Changing a nanobody against an SRPBCC family protein

The target is an SRPBCC family protein from Methylophilaceae, and the sequence used here may be only one domain of it.

Target sequence: MKCSLLIASMLISTTFNVFADEAKNLKVHEEISIDAPSVKVWEKVNNFNDLGAWHPAVKTTEIVKGENNKVGAERLLTLQDGGTIKEKLLKYNAKAKTFKYSIIEGVLPVTSYASSVTVKQVGKNKSIVVWDGTFKRKDTSATPAEGQDDATAVKVITSVYRGGLDNLKKISE

The binder is a nanobody of 115 residues, with binding loops called CDR1, CDR2 and CDR3.

Starting binder sequence: EVQLVESGGGLVQAGESLRLSCAASGSISSASVLGWYRQPPGKQREGVAAIYSLGVTEYAESVKGRFAISKANAKNTVYLQMNSLRPEDTAVYYCKVSIGKVGYWGQGTQVTVSS

The two are predicted to dock like this:
Amino acid sequence: MKCSLLIASMLISTTFNVFADEAKNLKVHEEISIDAPSVKVWEKVNNFNDLGAWHPAVKTTEIVKGENNKVGAERLLTLQDGGTIKEKLLKYNAKAKTFKYSIIEGVLPVTSYASSVTVKQVGKNKSIVVWDGTFKRKDTSATPAEGQDDATAVKVITSVYRGGLDNLKKISE
Amino acid sequence: EVQLVESGGGLVQAGESLRLSCAASGSISSASVLGWYRQPPGKQREGVAAIYSLGVTEYAESVKGRFAISKANAKNTVYLQMNSLRPEDTAVYYCKVSIGKVGYWGQGTQVTVSS
Repeated sequence: MKCSLLIASMLISTTFNVFADEAKNLKVHEEISIDAPSVKVWEKVNNFNDLGAWHPAVKTTEIVKGENNKVGAERLLTLQDGGTIKEKLLKYNAKAKTFKYSIIEGVLPVTSYASSVTVKQVGKNKSIVVWDGTFKRKDTSATPAEGQDDATAVKVITSVYRGGLDNLKKISE
Repeated sequence: EVQLVESGGGLVQAGESLRLSCAASGSISSASVLGWYRQPPGKQREGVAAIYSLGVTEYAESVKGRFAISKANAKNTVYLQMNSLRPEDTAVYYCKVSIGKVGYWGQGTQVTVSS
């Protein structure tokens, strides 16, 4: 008799849901005030193909799929320490001075990562740059591996954003 | 399977410096965290320093400002520069490399700081 579909469906659903994700949705928000016009600051961050122009941890950037600064473009970052990160451009708006991207794969301790960079004019010679990220820890299991937990994800992403923003201020002023 | 071999330990006077090296038999570029631990005589092993992606570092309060961790992925090597050494830094120092859910440990190198 093949009338046991309910039992099989319930077992699959219950086992999957019971061990479902304990990983939280995490956020990092960093800002910096820069004594320069937003057009000048945007010129330094507006090239998806050259993160290393302003982020000191990035050695090289290469577009590996699509066209630079067009949605769907994928970039390969090679870090100063030899690690790599592959990222995809999700939104690009030069008039609004903002772009969004996600991480496809790489050495950062995160999953489900999406982020935006926005340059805001707040005075003739004063800008604010905002770097926002949302993500989960890399090891989404209930007992995450060392270096892949929530605290590490937030610590590393915060440090990445501060390092980039601090250098951007230095080179823009 | 990654094997780790520490070197650079020895006997030094208080105030002197040592640089420890940890050579890995395989790639460390995918490691989620690399670190140094130490076991002082008669005490439990304790964390000393850790390095994460993009050069993000963390230190035990007792060594902050005196020790510096670094890595060279091209050489599959992790370093610990230890400055202004004190007698209480005397311990066996261990390197650890975490790749995925697996932690690899070295056999340790002795550091002895005499007053």

Residues are numbered sequentially along each chain, not by an antibody convention. Every structure and outcome here is computed, and no affinity has been measured.

The site has two main parts. One is a largely hydrophobic patch where the target's Ala57, Leu79, Val107 and Leu108 meet a helix carrying Thr152, Lys155, Val156, Ser159 and Val160, with Asp81 nearby. The other is a polar loop running from Asp139 to Gln148. In the starting model, the binder's CDR2 covers the patch and helix, while CDR1 and CDR3 meet the loop. Each variant is made from the incumbent, the best design so far, and compared with it. All changes are to the binder.

1. Serine 98 to glycine, glycine 100 to leucine and lysine 101 to isoleucine, all in CDR3, make predicted affinity fall steeply. In the incumbent, Ser98 hydrogen bonds to the target's Glu146 and Gly100 grazes its Ala145. The binder's Lys101 forms a salt bridge with Asp139, hydrogen bonds to Ser141 and rests against Ala145. The variant cannot be placed reliably on the target, so its contacts are unknown. Replacing polar groups with hydrocarbon plausibly suits this loop poorly, but no single change can be blamed. The starting design stays.

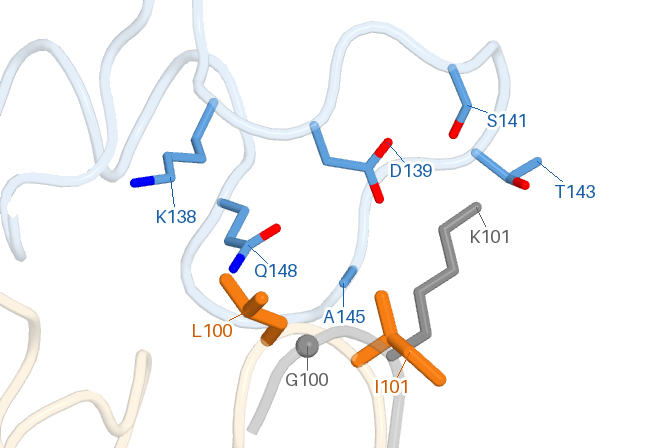
Lysine 101 to isoleucine and glycine 100 to leucine, overlaid on the earlier pose near the target's Asp139, Ser141 and Ala145, with old side chains gray, new ones orange and target residues blue. These views use one predicted model apiece and draw its polar contacts as dashes; the description keeps to bonds found in a majority of the models.

2. Serine 29 to leucine, serine 98 to asparagine and lysine 101 to asparagine give a large predicted loss, again without a dependable pose. Ser29, in CDR1, has no lasting target contact to give up. Both asparagines are polar, but Asn101 is shorter than lysine and uncharged, so it cannot form the salt bridge with the target's Asp139. Polarity alone may not be enough there. The changes are dropped.

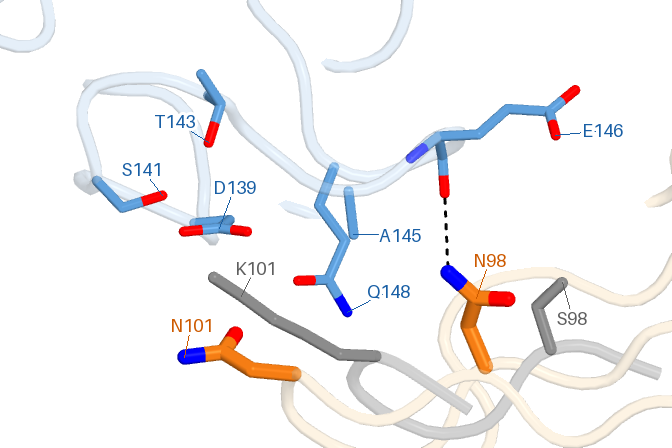
Lysine 101 to asparagine and serine 98 to asparagine, with the target's Asp139, Ser141 and Glu146.

3. Glycine 103 to lysine is predicted to be neutral. This CDR3 glycine makes no regular contact, and the lysine only brushes the target's Glu146. Elsewhere, the binder's Ser53 picks up packing against the target's Leu108. A positive charge near an acid seems to offer little unless the two actually pair. Gly103 is kept.

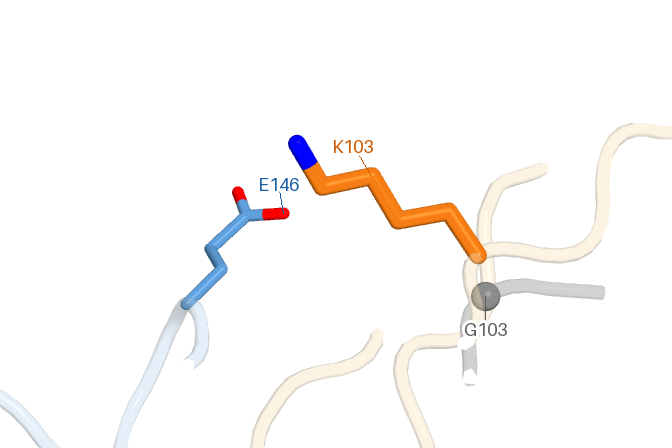
Glycine 103 to lysine, with the target's Glu146.

4. With lysine 101 to arginine, predicted affinity is essentially unchanged. Arginine keeps the salt bridge with the target's Asp139 but lacks lysine's contacts with Ser141 and Ala145, while the backbone of the binder's Gly100 gains a hydrogen bond to the target's Gln148. Either long, positive side chain appears able to serve this acid. The incumbent is not displaced.

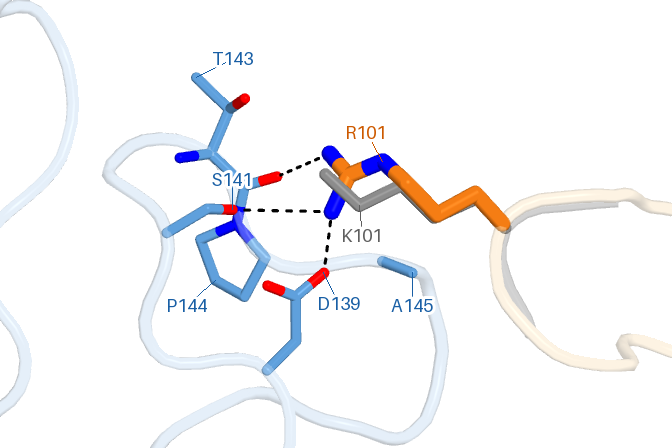
Lysine 101 to arginine, with the target's Asp139, Ser141 and Ala145.

5. A variant combining valine 33 to tyrosine, glutamate 58 to aspartate, serine 98 to arginine and lysine 101 to serine is predicted to bind far more weakly. In the incumbent, Val33 lies against the target's Glu146 and Gly147, and Glu58 forms a salt bridge with its Lys155. No trustworthy arrangement emerges for the variant. Tyrosine and arginine could crowd Glu146, aspartate has less reach toward Lys155, and serine removes the charge facing Asp139. Any of these could contribute, and none is kept.

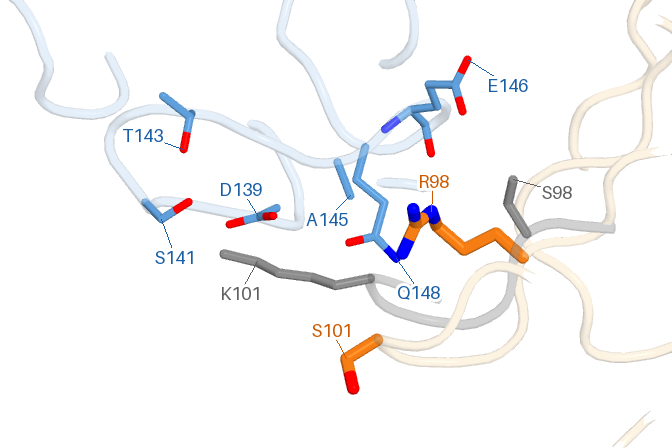
Lysine 101 to serine and serine 98 to arginine, with the target's Asp139, Ser141 and Glu146.

6. Serine 32 to histidine, serine 53 to isoleucine, leucine 54 to tyrosine and lysine 101 to alanine together come out far behind in the prediction. The incumbent's Ser32 hydrogen bonds to the backbone of the target's Glu146 and touches Gly147 and Gln148. Its Ser53 lies against Val107 and hydrogen bonds to that residue's backbone, and its Leu54 nestles among Ala57, Leu79, Leu108 and Val160. The variant's pose is uncertain. Tyrosine may be too large for that hydrophobic patch, but the charge at 101 is also gone. The incumbent stands.

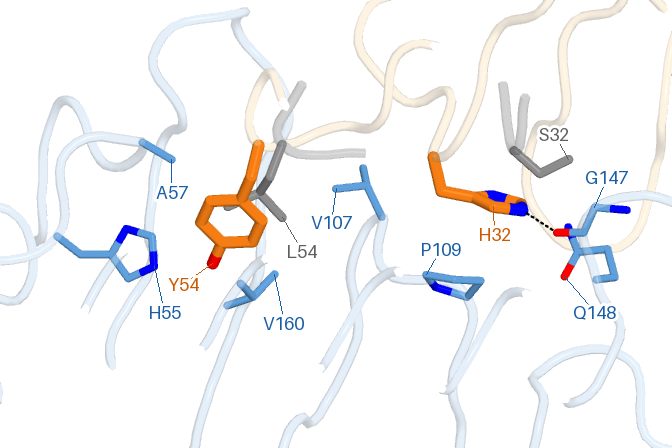
Leucine 54 to tyrosine and serine 32 to histidine, with the target's Ala57, Val107, Val160, Gly147 and Gln148.

7. Tyrosine 52 to glutamate, leucine 54 to isoleucine and valine 56 to leucine, all in CDR2, are predicted to be strongly deleterious. The incumbent's Tyr52 lies along the target helix at Thr152, Lys155 and Val156, and its Val56 meets Val156 and Ser159. The model finds no convincing placement for the variant. Exchanging an aromatic ring for a charge beside Val156 is the most drastic step chemically, although the subtler changes of shape cannot be cleared. All are discarded.

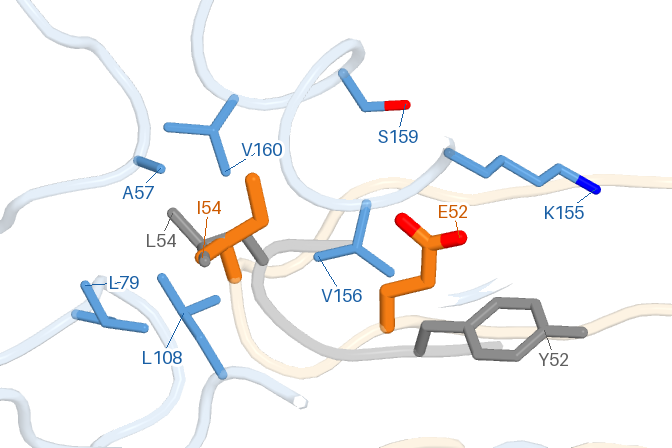
Leucine 54 to isoleucine and tyrosine 52 to glutamate, with the target's Leu79, Leu108, Lys155, Val156 and Val160.

8. Predicted affinity falls sharply with serine 53 to threonine, serine 98 to aspartate and glycine 100 to serine. Threonine retains the hydroxyl that serine offers the target's Val107, and position 100 has only a marginal contact at stake. Aspartate, however, replaces a hydrogen bond partner of the target's Glu146 with a like charge. Repulsion is a reasonable guess, but there is no reliable pose to check it against. Nothing carries forward.

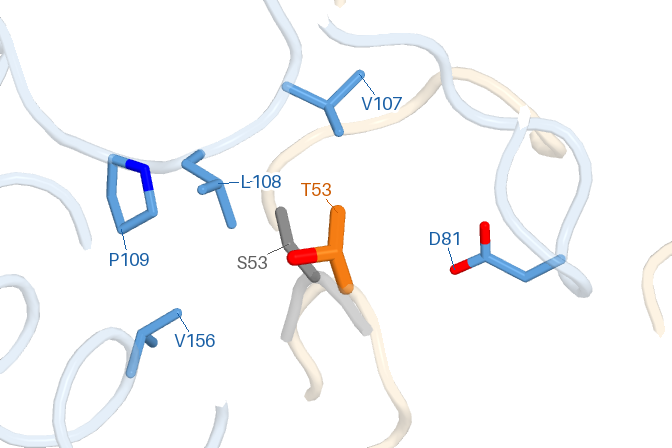
Serine 53 to threonine, with the target's Val107, Leu108 and Val156.

9. Serine 32 to asparagine, valine 33 to proline and serine 53 to aspartate bring a large predicted loss. The original residues touch the target's Glu146 to Gln148 stretch and its Val107, whereas the variant has no well-defined position on the target. Proline removes a backbone NH and could reshape CDR1, and aspartate brings a charge to a hydrophobic surface. The result says little about the asparagine by itself. The incumbent remains.

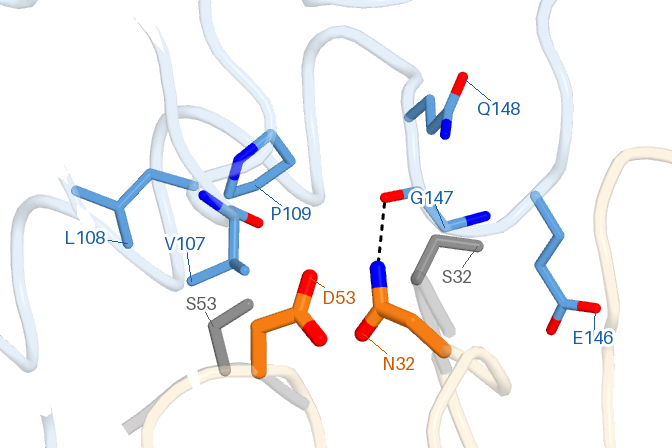
Serine 53 to aspartate and serine 32 to asparagine, with the target's Val107, Glu146, Gly147 and Gln148.

10. The variant with serine 29 to lysine, tyrosine 52 to isoleucine and serine 98 to threonine is predicted to bind more weakly. Lys29 stays clear of the target, and Thr98 preserves the hydrogen bond to its Glu146. Ile52 still touches Val156 but no longer reaches Thr152 or Lys155. The binder's Ser53 shifts its packing from Val107 to Val156, and Ser32 and Val33 lose touch with Gln148 and Gly147, respectively. Losing the broad tyrosine ring may loosen the whole fit, though that change is not tested alone. The variant is set aside.

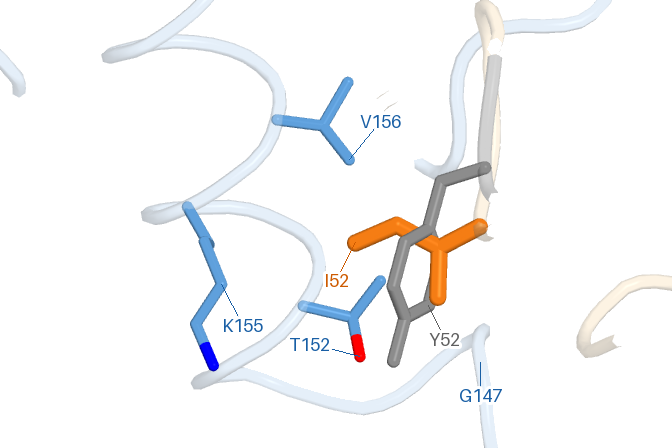
Tyrosine 52 to isoleucine, with the target's Thr152, Lys155 and Val156.

11. Serine 32 to glutamine comes out behind in the prediction. Glutamine still leans on the target's Gln148, but the hydrogen bond to the Glu146 backbone and the contact with Gly147 disappear. As the only change, it carries the responsibility. Its side chain is probably too long to bond with a backbone so close by. Ser32 stays.

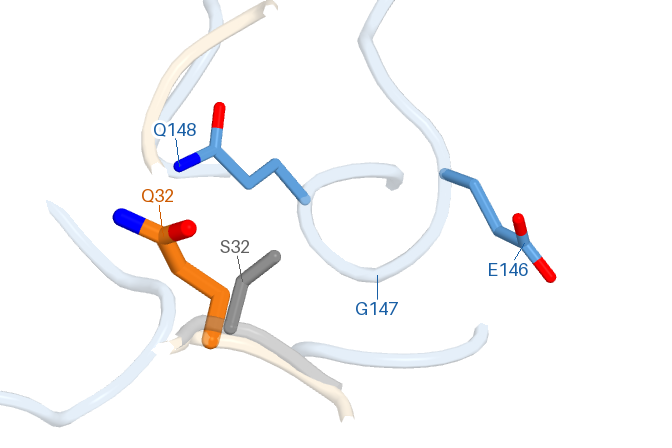
Serine 32 to glutamine, with the target's Glu146, Gly147 and Gln148.

12. With serine 32 to asparagine, serine 98 to alanine and lysine 101 to arginine, predicted affinity rises. Asn32, one methylene shorter than glutamine, keeps all of serine's contacts and adds a hydrogen bond to the target's Gln148. Ala98 packs against Glu146 in place of hydrogen bonding to it, so that bond appears dispensable. Arg101 holds Asp139 and Ser141 and exchanges the Ala145 contact for a hydrogen bond to the Thr143 backbone. The backbone of the binder's Leu54 also gains a hydrogen bond to the target's Asp81. Arginine alone is neutral in variant 4, and Asn32 is part of a predicted loss in variant 9, so the credit belongs to the combination. This becomes the incumbent.

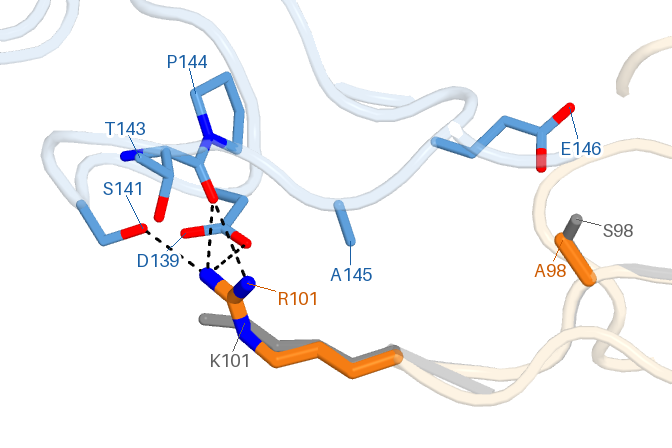
Lysine 101 to arginine and serine 98 to alanine, with the old binder overlaid on the new pose near the target's Asp139, Ser141, Thr143 and Glu146.

13. Threonine 57 to aspartate is predicted to be deleterious. Neither residue at this CDR2 position holds a contact with the target, so the contacts do not explain the result. An effect on loop shape or overall charge is possible. Thr57 is retained.

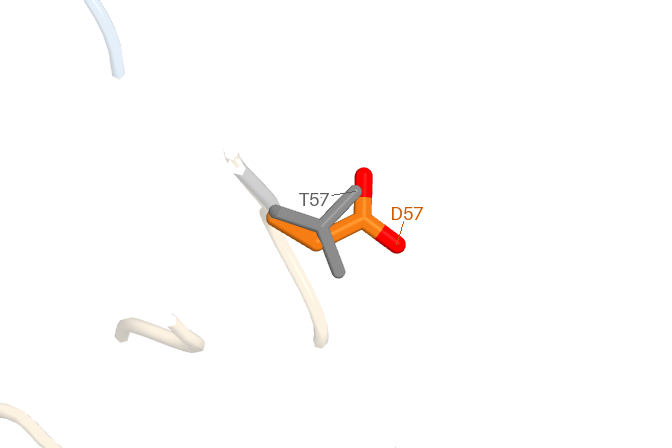
Threonine 57 to aspartate, with no target residue close enough to be drawn.

14. Asparagine 32 to leucine, serine 53 to alanine, leucine 54 to lysine and arginine 101 to glycine make predicted affinity fall a long way, and no credible pose remains. The new side chains at 32, 53 and 101 cannot supply the incumbent's polar bonds to the target's Glu146, Gln148, Val107 and Asp139. Lysine also puts a charge where Leu54 sits among hydrophobic target residues. These possible causes cannot be separated, and variant 12 remains the incumbent.

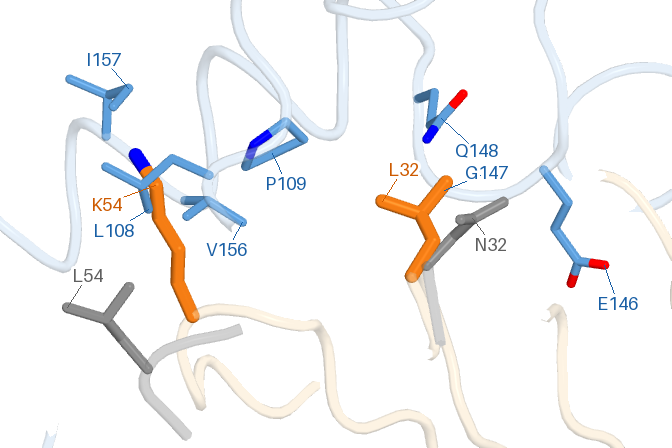
Leucine 54 to lysine and asparagine 32 to leucine, overlaid on the earlier pose near the target's Leu108, Val156, Glu146 and Gln148.

15. Glycine 55 to asparagine comes out ahead in the prediction. Both residues only skim the target's Asp81, so no new contact accounts for the gain. Asparagine tolerates many of the turn conformations that glycine adopts while being less flexible, and it might steady CDR2. Asn55 joins the incumbent.

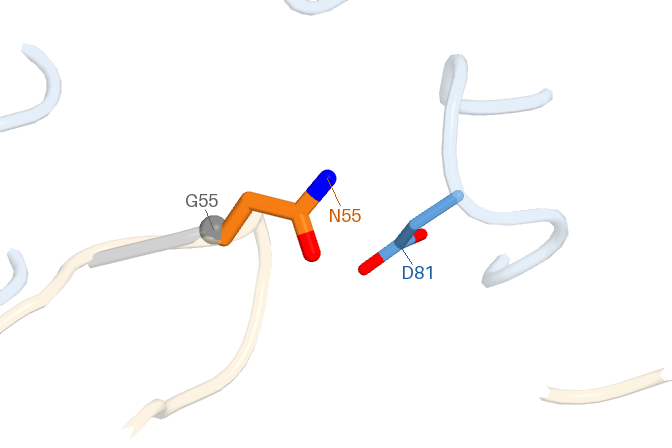
Glycine 55 to asparagine, with the target's Asp81.

16. Serine 29 to valine, serine 30 to asparagine, serine 53 to proline and leucine 54 to valine are together predicted to be beneficial. Positions 29 and 30, previously without stable contacts, now lightly touch the target's Val107, and Val29 also grazes Gly82 and Gly83. Pro53 gives up the hydrogen bond to Val107 but still packs against it. Val54 keeps Leu79, Leu108 and Val160, while losing Ala57 and the backbone bond to Asp81. Since firm contacts are lost, they do not readily explain the gain, and a stiffer CDR2 is one possibility. No change is isolated, and all four carry forward.

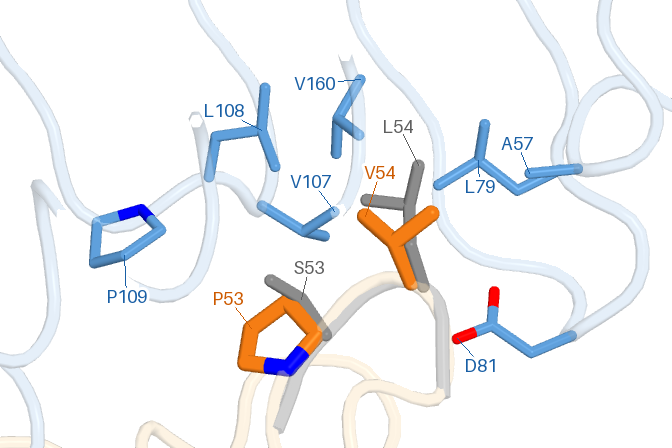
Leucine 54 to valine and serine 53 to proline, with the target's Leu79, Val107, Leu108 and Val160.

Variant 16 is the best design overall. It combines the changes from variants 12, 15 and 16, has a confidently modelled interface, and is predicted to bind far more tightly than the starting design.

Final binder sequence: EVQLVESGGGLVQAGESLRLSCAASGSIVNANVLGWYRQPPGKQREGVAAIYPVNVTEYAESVKGRFAISKANAKNTVYLQMNSLRPEDTAVYYCKVAIGRVGYWGQGTQVTVSS

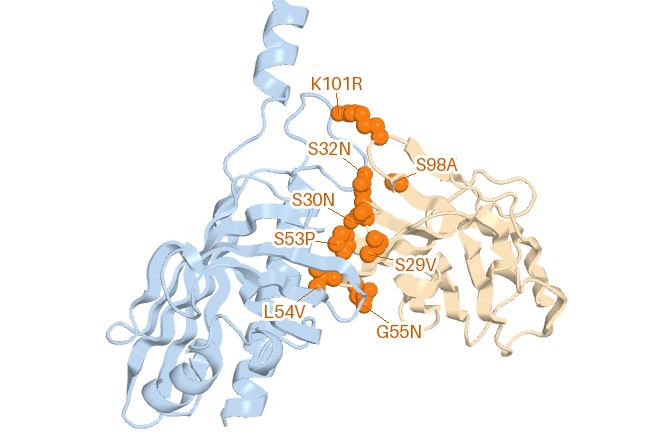
The whole final complex, with the target pale blue, the binder pale orange and the side chains that differ from the start shown as orange spheres.

Along the target's polar loop, the predictions favor a long, positive side chain at binder position 101 to pair with Asp139. Every variant without one suffers a large predicted loss, though always alongside other changes. Position 32 suits a short polar residue, asparagine or serine, that can bond to the Glu146 backbone. The target's Glu146 is also met by the binder's Val33, a salt bridge from Lys96, and a small side chain at 98, alanine in the best design.

On the hydrophobic patch and helix, the predictions favor Tyr52 and Val56 against the target's Val156, a compact residue such as proline at 53 against Val107, and valine or leucine at 54 against Leu79, Leu108 and Val160. The match may depend on exact shape and on neighbors, since variants with isoleucine at 54, or alanine or threonine at 53, fare poorly. Asparagine is preferred to glycine at 55. Around this patch, the binder's Glu58 pairs with the target's Lys155, which Tyr52 also hydrogen bonds to in the final model. The framework residues Lys71 and Asn73 engage the target's Asp81, though neither is varied.

The clearest changes to avoid are glutamine at 32 and aspartate at 57, each a predicted loss on its own. On the weaker evidence of combined changes, the predictions also disfavor removing the positive charge at 101, replacing the ring at 52, placing charged or large side chains at 53, 54 or 98, and putting tyrosine or proline at 33.